# Mutating a nanobody against a YcgL domain protein

The target is the YcgL domain-containing protein Metal_3596 from Methylomicrobium: MHCFIYKSLQKQDLYLFLRNQDDFSCLPEALKASLGRMEFVFSLEVTPERKLASADPVSVINNLNERGYFLQLPPVLTKPATLQ

The starting nanobody, numbered sequentially along its chain: EVQLQESGGGLVQAGGSLRLSCAASGRTDSDYTVGWFRQAPGKEREFVAEIDWLDGSTYYADSVKGRFTISRDNAKNTVYLQMNSLKPEDTAVYYCAALDIARLRNLYWGQGTQVTVSS

A model of the two together, with the target as the first chain:
Amino acid sequence: MHCFIYKSLQKQDLYLFLRNQDDFSCLPEALKASLGRMEFVFSLEVTPERKLASADPVSVINNLNERGYFLQLPPVLTKPATLQ
Amino acid sequence: EVQLQESGGGLVQAGGSLRLSCAASGRTDSDYTVGWFRQAPGKEREFVAEIDWLDGSTYYADSVKGRFTISRDNAKNTVYLQMNSLKPEDTAVYYCAALDIARLRNLYWGQGTQVTVSS
């Protein structure tokens, strides 16, 4: 599946995948407002076998088909706490 | 992680050609998409072209299709932008950028190279 990757100008390491280039109309209004301005980065071919660090590629494909978008949140506080 | 160094910019007359290079160093053994953006004074940065580091598939902005060709030399870890039929509207600072698809964290940027097309 071919999709289009956008980067948030406000929120570090926040990436948005769109099914259709520049089609932000599929986003809920509250989400669109909170994301602010987005910049196109690159297009990408996503297959079930393609590794995406923070996401299951099958889940990405399903979200793109069902909603027209997939939002990848930055990896904040994702490490388990380590006790001494 | 990856460092990008652009070269090949300069002054050229309209209708001329120029080839930009983007040499990658550091960690180059990942799944990158590499490409070019440009920014003219007073304008927003815009996408120009991209190439997949591993399979070589390409994608172009409509404004450059048929005039620009992106390519790679994996032995040299270098991506090229061949710019033909240049127009004054192509005048900008051209930036190389790389996105590590497997990590989707940092978008890496070169320092930029100036391209000036005189009429």

All structures and changes in binding described here are computed predictions, not measurements.

Mutant 1. D31->E, in the binder's CDR1, comes out behind the starting design in the prediction. D31 forms a salt bridge with target R50, whereas the mutant cannot be placed on the target with confidence. Glutamate keeps the charge but adds a methylene, so the bridge may depend on the shorter reach of aspartate. The starting design remains the reference, the best design so far and the basis of the next mutant.

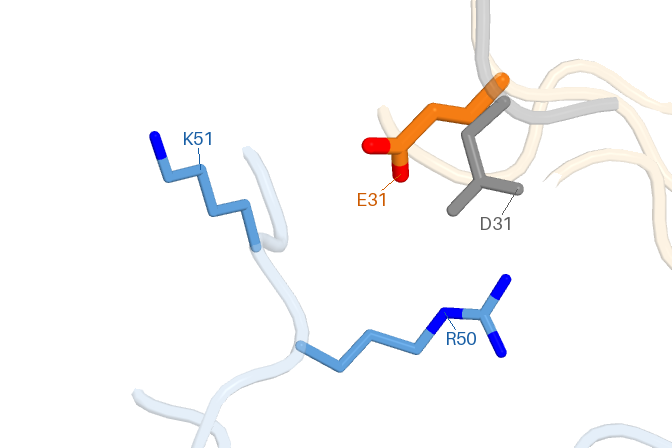
D31->E near target R50 and K51, with the old side chain in gray, the new one in orange and target residues in blue. Only one of the repeated predictions is pictured each time, with dashes for its possible hydrogen bonds; the text goes by what most predictions agree on, which may be fewer bonds.

Mutant 2. With L99->V and L107->Y together in CDR3, predicted affinity decreases sharply. In the reference, L99 lies against target Y15 and F42, and L107 against target V41. The mutant has no reliable bound arrangement. Valine may fall short of the aromatic rings, or tyrosine may crowd V41, but the pair does not reveal which mutation is responsible. Neither is kept.

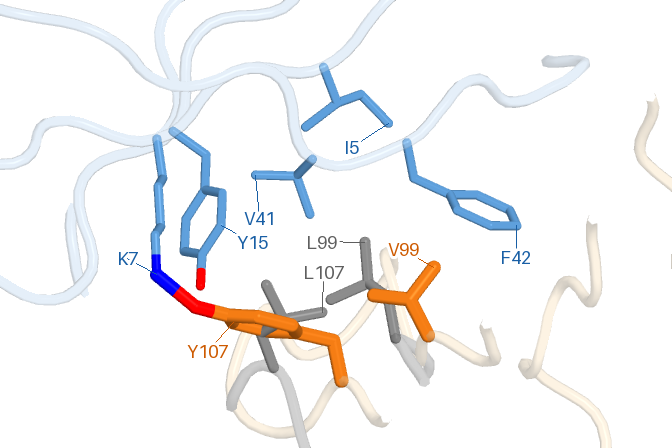
L99->V and L107->Y with target I5, K7, Y15, V41 and F42.

Mutant 3. R105->L and L107->Y, both in CDR3, score below the reference and are dropped. The original residues supply a backbone hydrogen bond from R105 to target Y15 and a nonpolar contact from L107 to target V41; the mutant's placement is uncertain. Leucine could in principle make the same backbone bond. Tyrosine at 107 has now appeared in two losing pairs, which makes it suspect without isolating its effect.

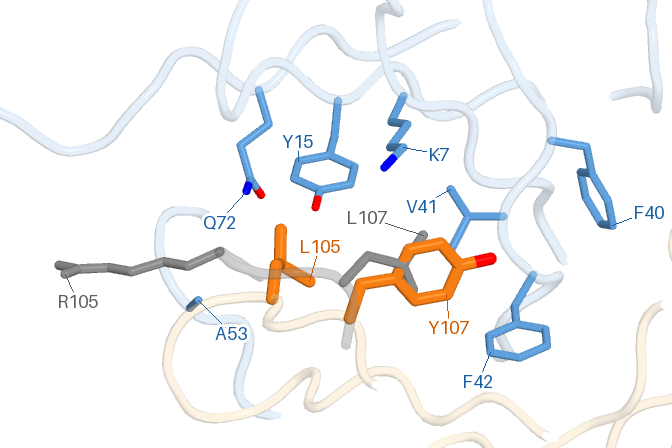
R105->L and L107->Y with target K7, Y15, F40, V41, F42, A53 and Q72.

Mutant 4. A98->L, in CDR3, is less likely to bind, by the model. Alanine only grazes target F42, and leucine does no more despite its size. The contacts do not explain the loss, although the added bulk may disturb the binder's own packing. A98 stays.

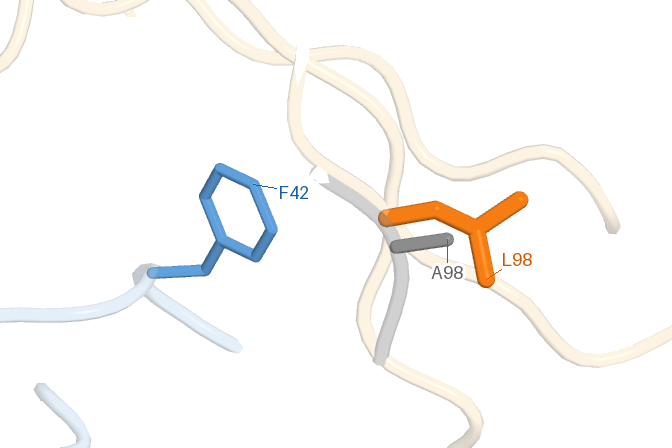
A98->L beside target F42.

Mutant 5. G35->N, at the end of CDR1, falls far behind in the prediction and is discarded. G35 sits at the very edge of contact with target F42, and the model finds no convincing way to dock the mutant. Glycine may matter here for the room it leaves: any side chain could intrude on the space around the phenyl ring.

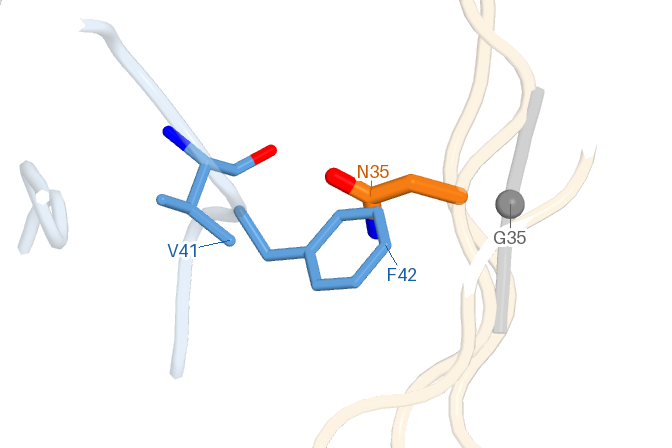
G35->N, overlaid on the earlier design's pose, with target V41 and F42.

Mutant 6. Combining E50->Y in CDR2 with A98->V in CDR3 lowers predicted affinity greatly. E50 rests against target F42 and S43 and hydrogen-bonds to both the backbone and side chain of S43, while A98 just brushes F42. No dependable complex emerges for the mutant. A tyrosine ring is unlikely to reproduce the bonds of a carboxylate, but enlarging residue 98 was already unfavorable alone, so either mutation could contribute. Both are dropped.

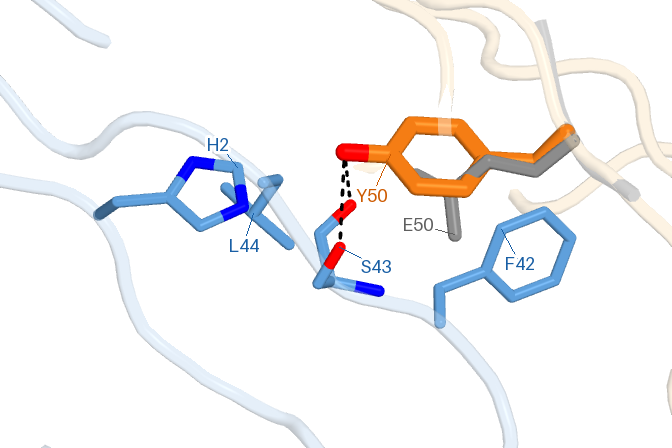
E50->Y with target H2, F42, S43 and L44.

Mutant 7. A97->V, at the base of CDR3, comes out ahead in the prediction. Alanine hardly reaches target F42, whereas valine presses against it. The two extra methyl groups probably fill a gap beside the ring, burying nonpolar surface with no polar group to satisfy. Compare position 98, where a larger residue gained no contact: neighbors in sequence can face very different surroundings. V97 is carried forward in the new reference.

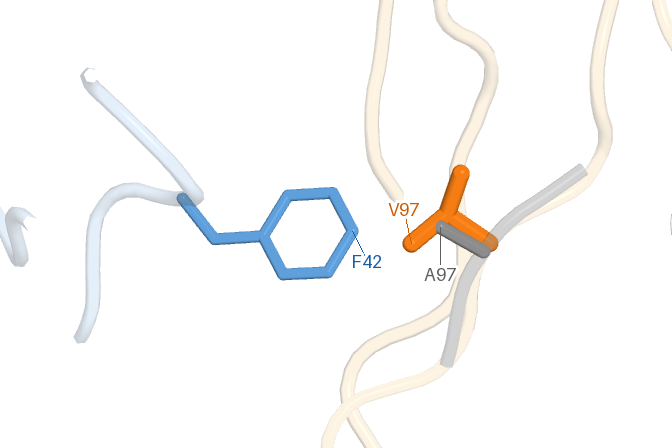
A97->V beside target F42.

Mutant 8. N106->A, in CDR3, leaves predicted affinity about the same. The backbone of N106 hydrogen-bonds to target D13, while A106 makes only glancing contact with target D13 and Y15. Neither that bond nor the asparagine side chain appears decisive. With no clear gain, the reference keeps N106.

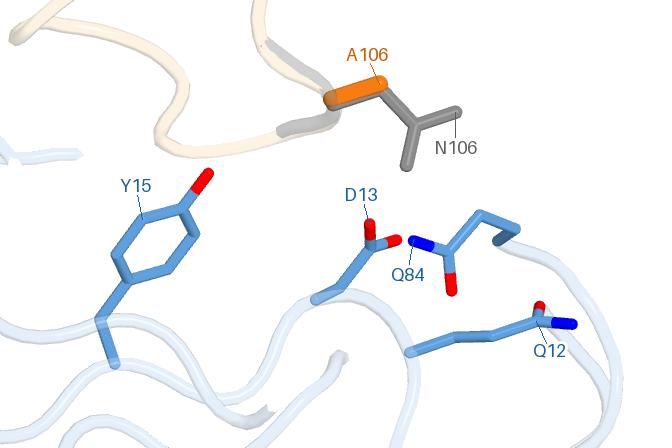
N106->A with target Q12, D13, Y15 and Q84.

Mutant 9. A102->L, in CDR3, scores level with the reference. A102 makes a backbone-to-backbone hydrogen bond with target A53. Leucine instead leans on target K51, and the binder's neighboring I101 takes up a backbone bond with A53. The two loops seem to trade one set of contacts for another of similar worth, and the mutation is not adopted.

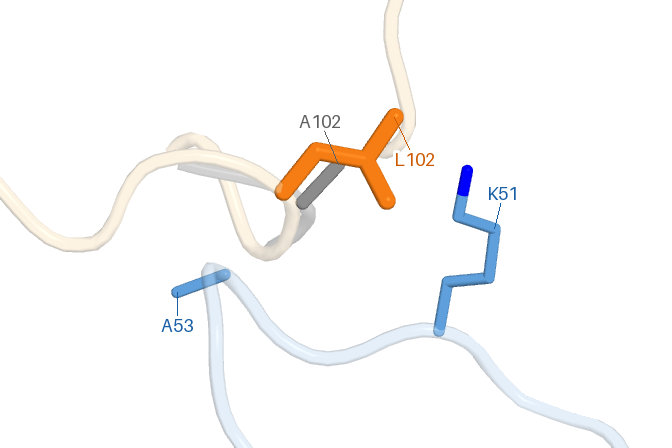
A102->L with target K51 and A53.

Mutant 10. With S57->R in CDR2 and R105->T in CDR3, predicted affinity increases. S57 has no consistent contact with the target, but the much longer arginine hydrogen-bonds to the backbone and side chain of target S43 and lies against target L44. Its polar tip and aliphatic stem suit this mixed stretch of strand. T105 keeps the backbone bond to target Y15 that R105 made. The new contacts suggest R57 as the source of the gain, though neither mutation is tested alone. Both enter the reference.

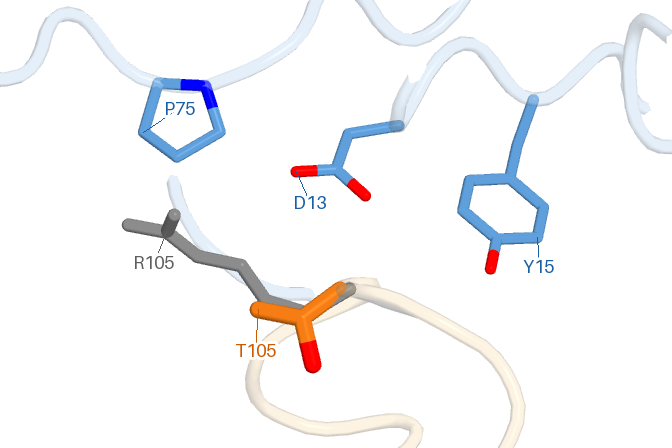
R105->T with target D13, Y15 and P75.

Mutant 11. L54->W, in CDR2, makes no appreciable difference to the prediction. Neither leucine nor tryptophan maintains contact with the target. A large aromatic side chain presumably adds little when there is no surface for it to cover, and L54 stays.

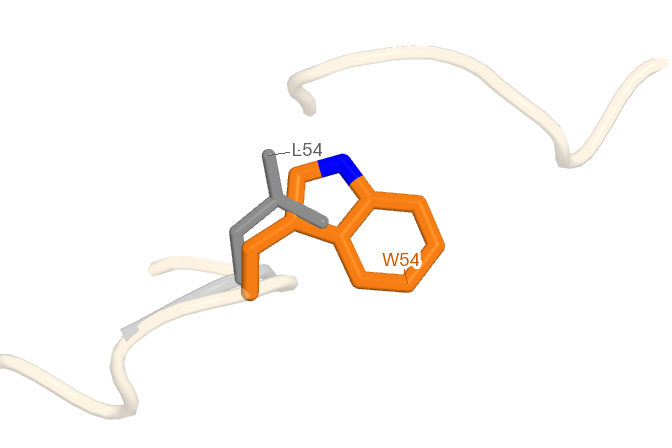
L54->W, with no target residue close enough to be drawn.

Mutant 12. G35->V in CDR1, paired with T105->L in CDR3, is much less likely to bind, by the model. The reference has G35 skimming target F42 and the T105 backbone bonded to target Y15; the mutant's position on the target is unresolved. Polar asparagine and nonpolar valine at 35 have now both accompanied large losses, consistent with a lack of room. However, leucine at 105 also featured in an earlier losing pair, so the cause is not settled. Neither mutation is retained.

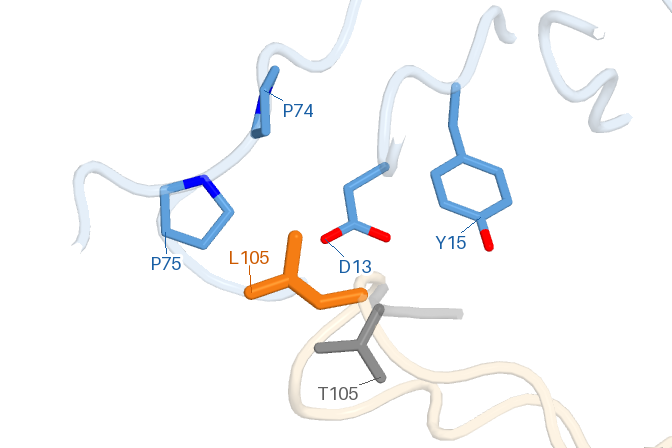
T105->L, overlaid on the earlier design's pose, with target D13, Y15, P74 and P75.

Mutant 13. L99->Y, in CDR3, scores far below the reference. Leucine nestles against target Y15 and F42, while the tyrosine mutant yields no trustworthy complex. The site probably suits a medium-sized aliphatic side chain better than a rigid ring bearing a hydroxyl. The loss with the smaller valine in mutant 2 agrees with a narrow size preference, although a second mutation was present there. L99 is retained.

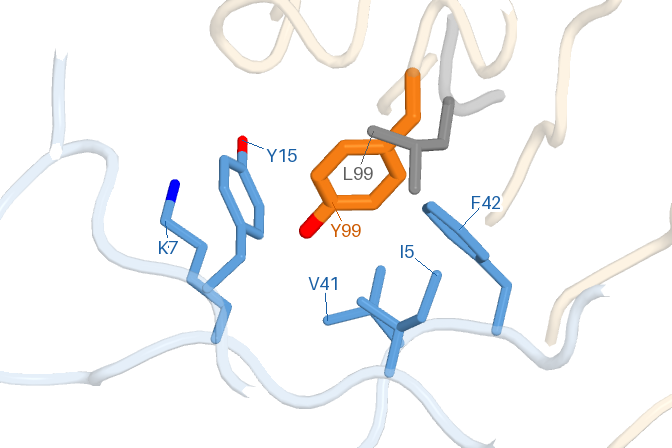
L99->Y with target I5, K7, Y15, V41 and F42.

Mutant 14. After R103->N, in CDR3, predicted affinity is essentially unchanged. Both residues have only marginal contact with target A53. The length and positive charge of arginine therefore seem to contribute little here, and the reference stays as it is.

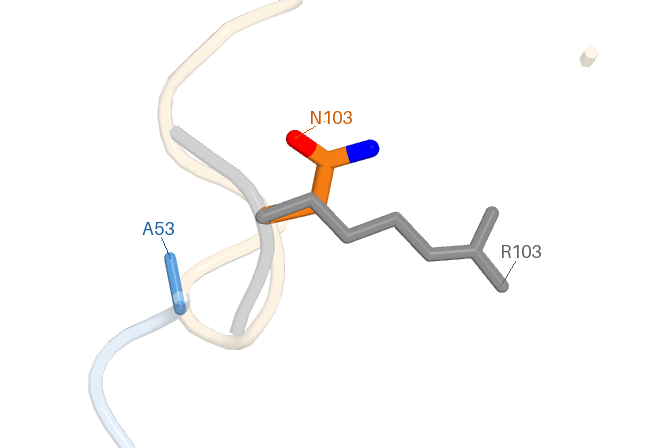
R103->N beside target A53.

Mutant 15. T33->I, in CDR1, is more likely to bind, by the model. Threonine contacts target F42, and isoleucine reaches both F42 and L44. It keeps the branched shape of threonine while replacing the hydroxyl with an ethyl group, which plausibly suits these two hydrophobic partners. Elsewhere, binder R45 now rests against target E39, binder L99 reaches target I5, and binder I101 gains a backbone-to-backbone bond with target A53. Some of the benefit may thus come from the whole interface settling. This mutant becomes the reference.

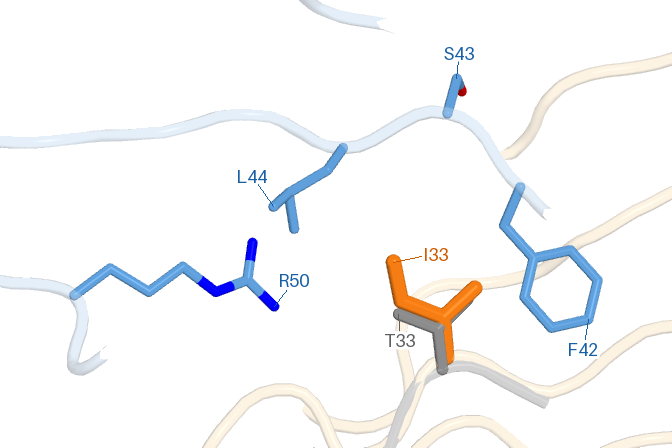
T33->I with target F42, S43, L44 and R50.

Mutant 16. N106->A, now made in the updated reference, comes out even in the prediction. This time the backbone hydrogen bond to target D13 survives, as it can when the bond needs no side-chain atoms. Similar results in two backgrounds suggest that the asparagine side chain is dispensable, but removing it offers no advantage and N106 remains.

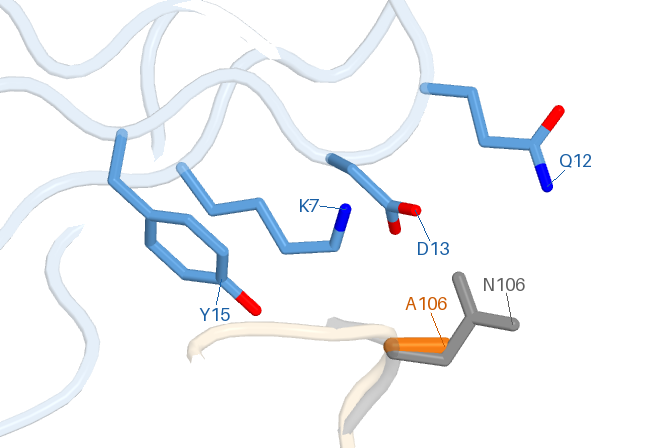
N106->A with target K7, Q12, D13 and Y15.

Mutant 17. Y59->F, in CDR2, scores about the same as the reference. Tyrosine lies against target H2, F4 and S43 and hydrogen-bonds to target Q21. Phenylalanine, lacking the hydroxyl, loses that bond and the H2 contact, keeps F4 and S43, and picks up target F40. Either the ring does most of the work or the new contact offsets the losses. Y59 is left in place.

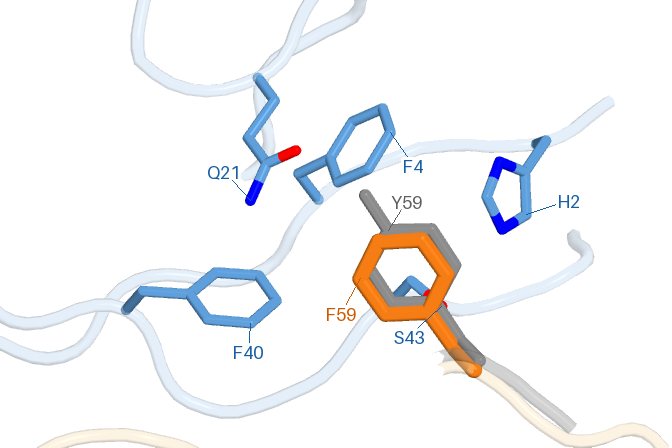
Y59->F with target H2, F4, Q21, F40 and S43.

Mutant 18. I101->L and N106->A, both in CDR3, leave predicted affinity roughly where it was. L101 preserves the contact with target L44 and the backbone bond with target A53, and also touches target L52. A106 keeps the backbone bond to target D13, but binder A102 loses its own bond with A53. The gained and lost contacts may cancel, and neither mutation is carried forward.

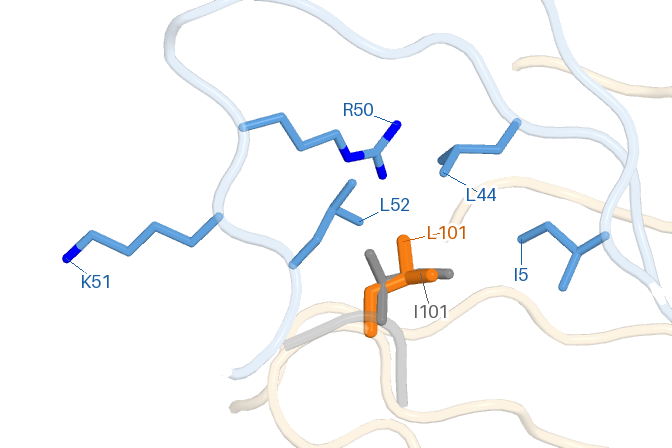
I101->L with target I5, L44, R50, K51 and L52.

The best design overall is mutant 15, which carries T33->I, S57->R, A97->V and R105->T. It comes out far ahead of the starting design in the prediction, although confidence in its modelled interface is only moderate.

Its sequence is: EVQLQESGGGLVQAGGSLRLSCAASGRTDSDYIVGWFRQAPGKEREFVAEIDWLDGRTYYADSVKGRFTISRDNAKNTVYLQMNSLKPEDTAVYYCVALDIARLTNLYWGQGTQVTVSS

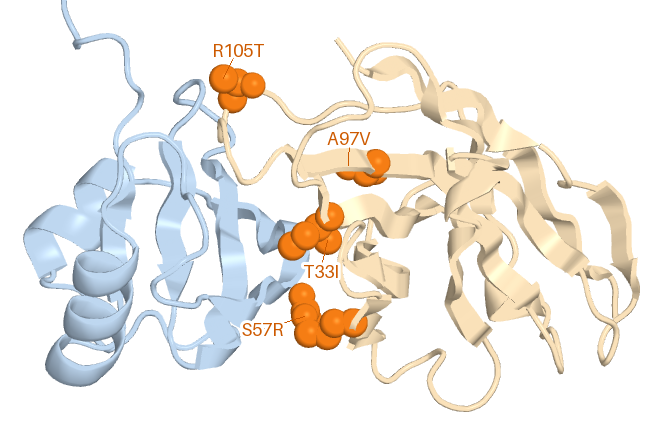
The whole final complex, with the target in pale blue, the binder in pale orange and the side chains that differ from the start as orange spheres.

Against this target, the predictions favor close nonpolar packing around target F42 and the neighboring strand residues F40, V41 and L44. In the binder, isoleucine at 33 and valine at 97 each improve the prediction on their own, and leucine at 99 is preferred where it meets target I5, Y15 and F42. The binder's framework F37 and F47, which are never varied, add aromatic contacts. Binder L107 covers target K7 and V41, and binder L104 meets target Y15, F17, A53 and Q72. Either isoleucine or leucine appears to serve at binder position 101, and either tyrosine or phenylalanine at 59, beside target F4.

Around that core, the favored design has polar partners of suitable reach. Binder E50 and R57 hydrogen-bond to target S43, binder D31 and D52 pair with target R50, and binder R45 pairs with target E39. CDR3 holds target D13, Y15 and A53 through its backbone, which may explain why the substitutions tried at binder positions 102 and 106 are tolerated. Those at 54 and 103, which have little or no contact, also change little.

The predictions argue against adding bulk indiscriminately near target F42: the binder does best with glycine at 35 and alanine at 98, and tyrosine at 99 is strongly disfavored. Lengthening D31 to glutamate is also unfavorable. Tyrosine at 50 or 107, valine at 99 and leucine at 105 appear only in losing pairs, so they warrant caution, though their individual effects are unknown.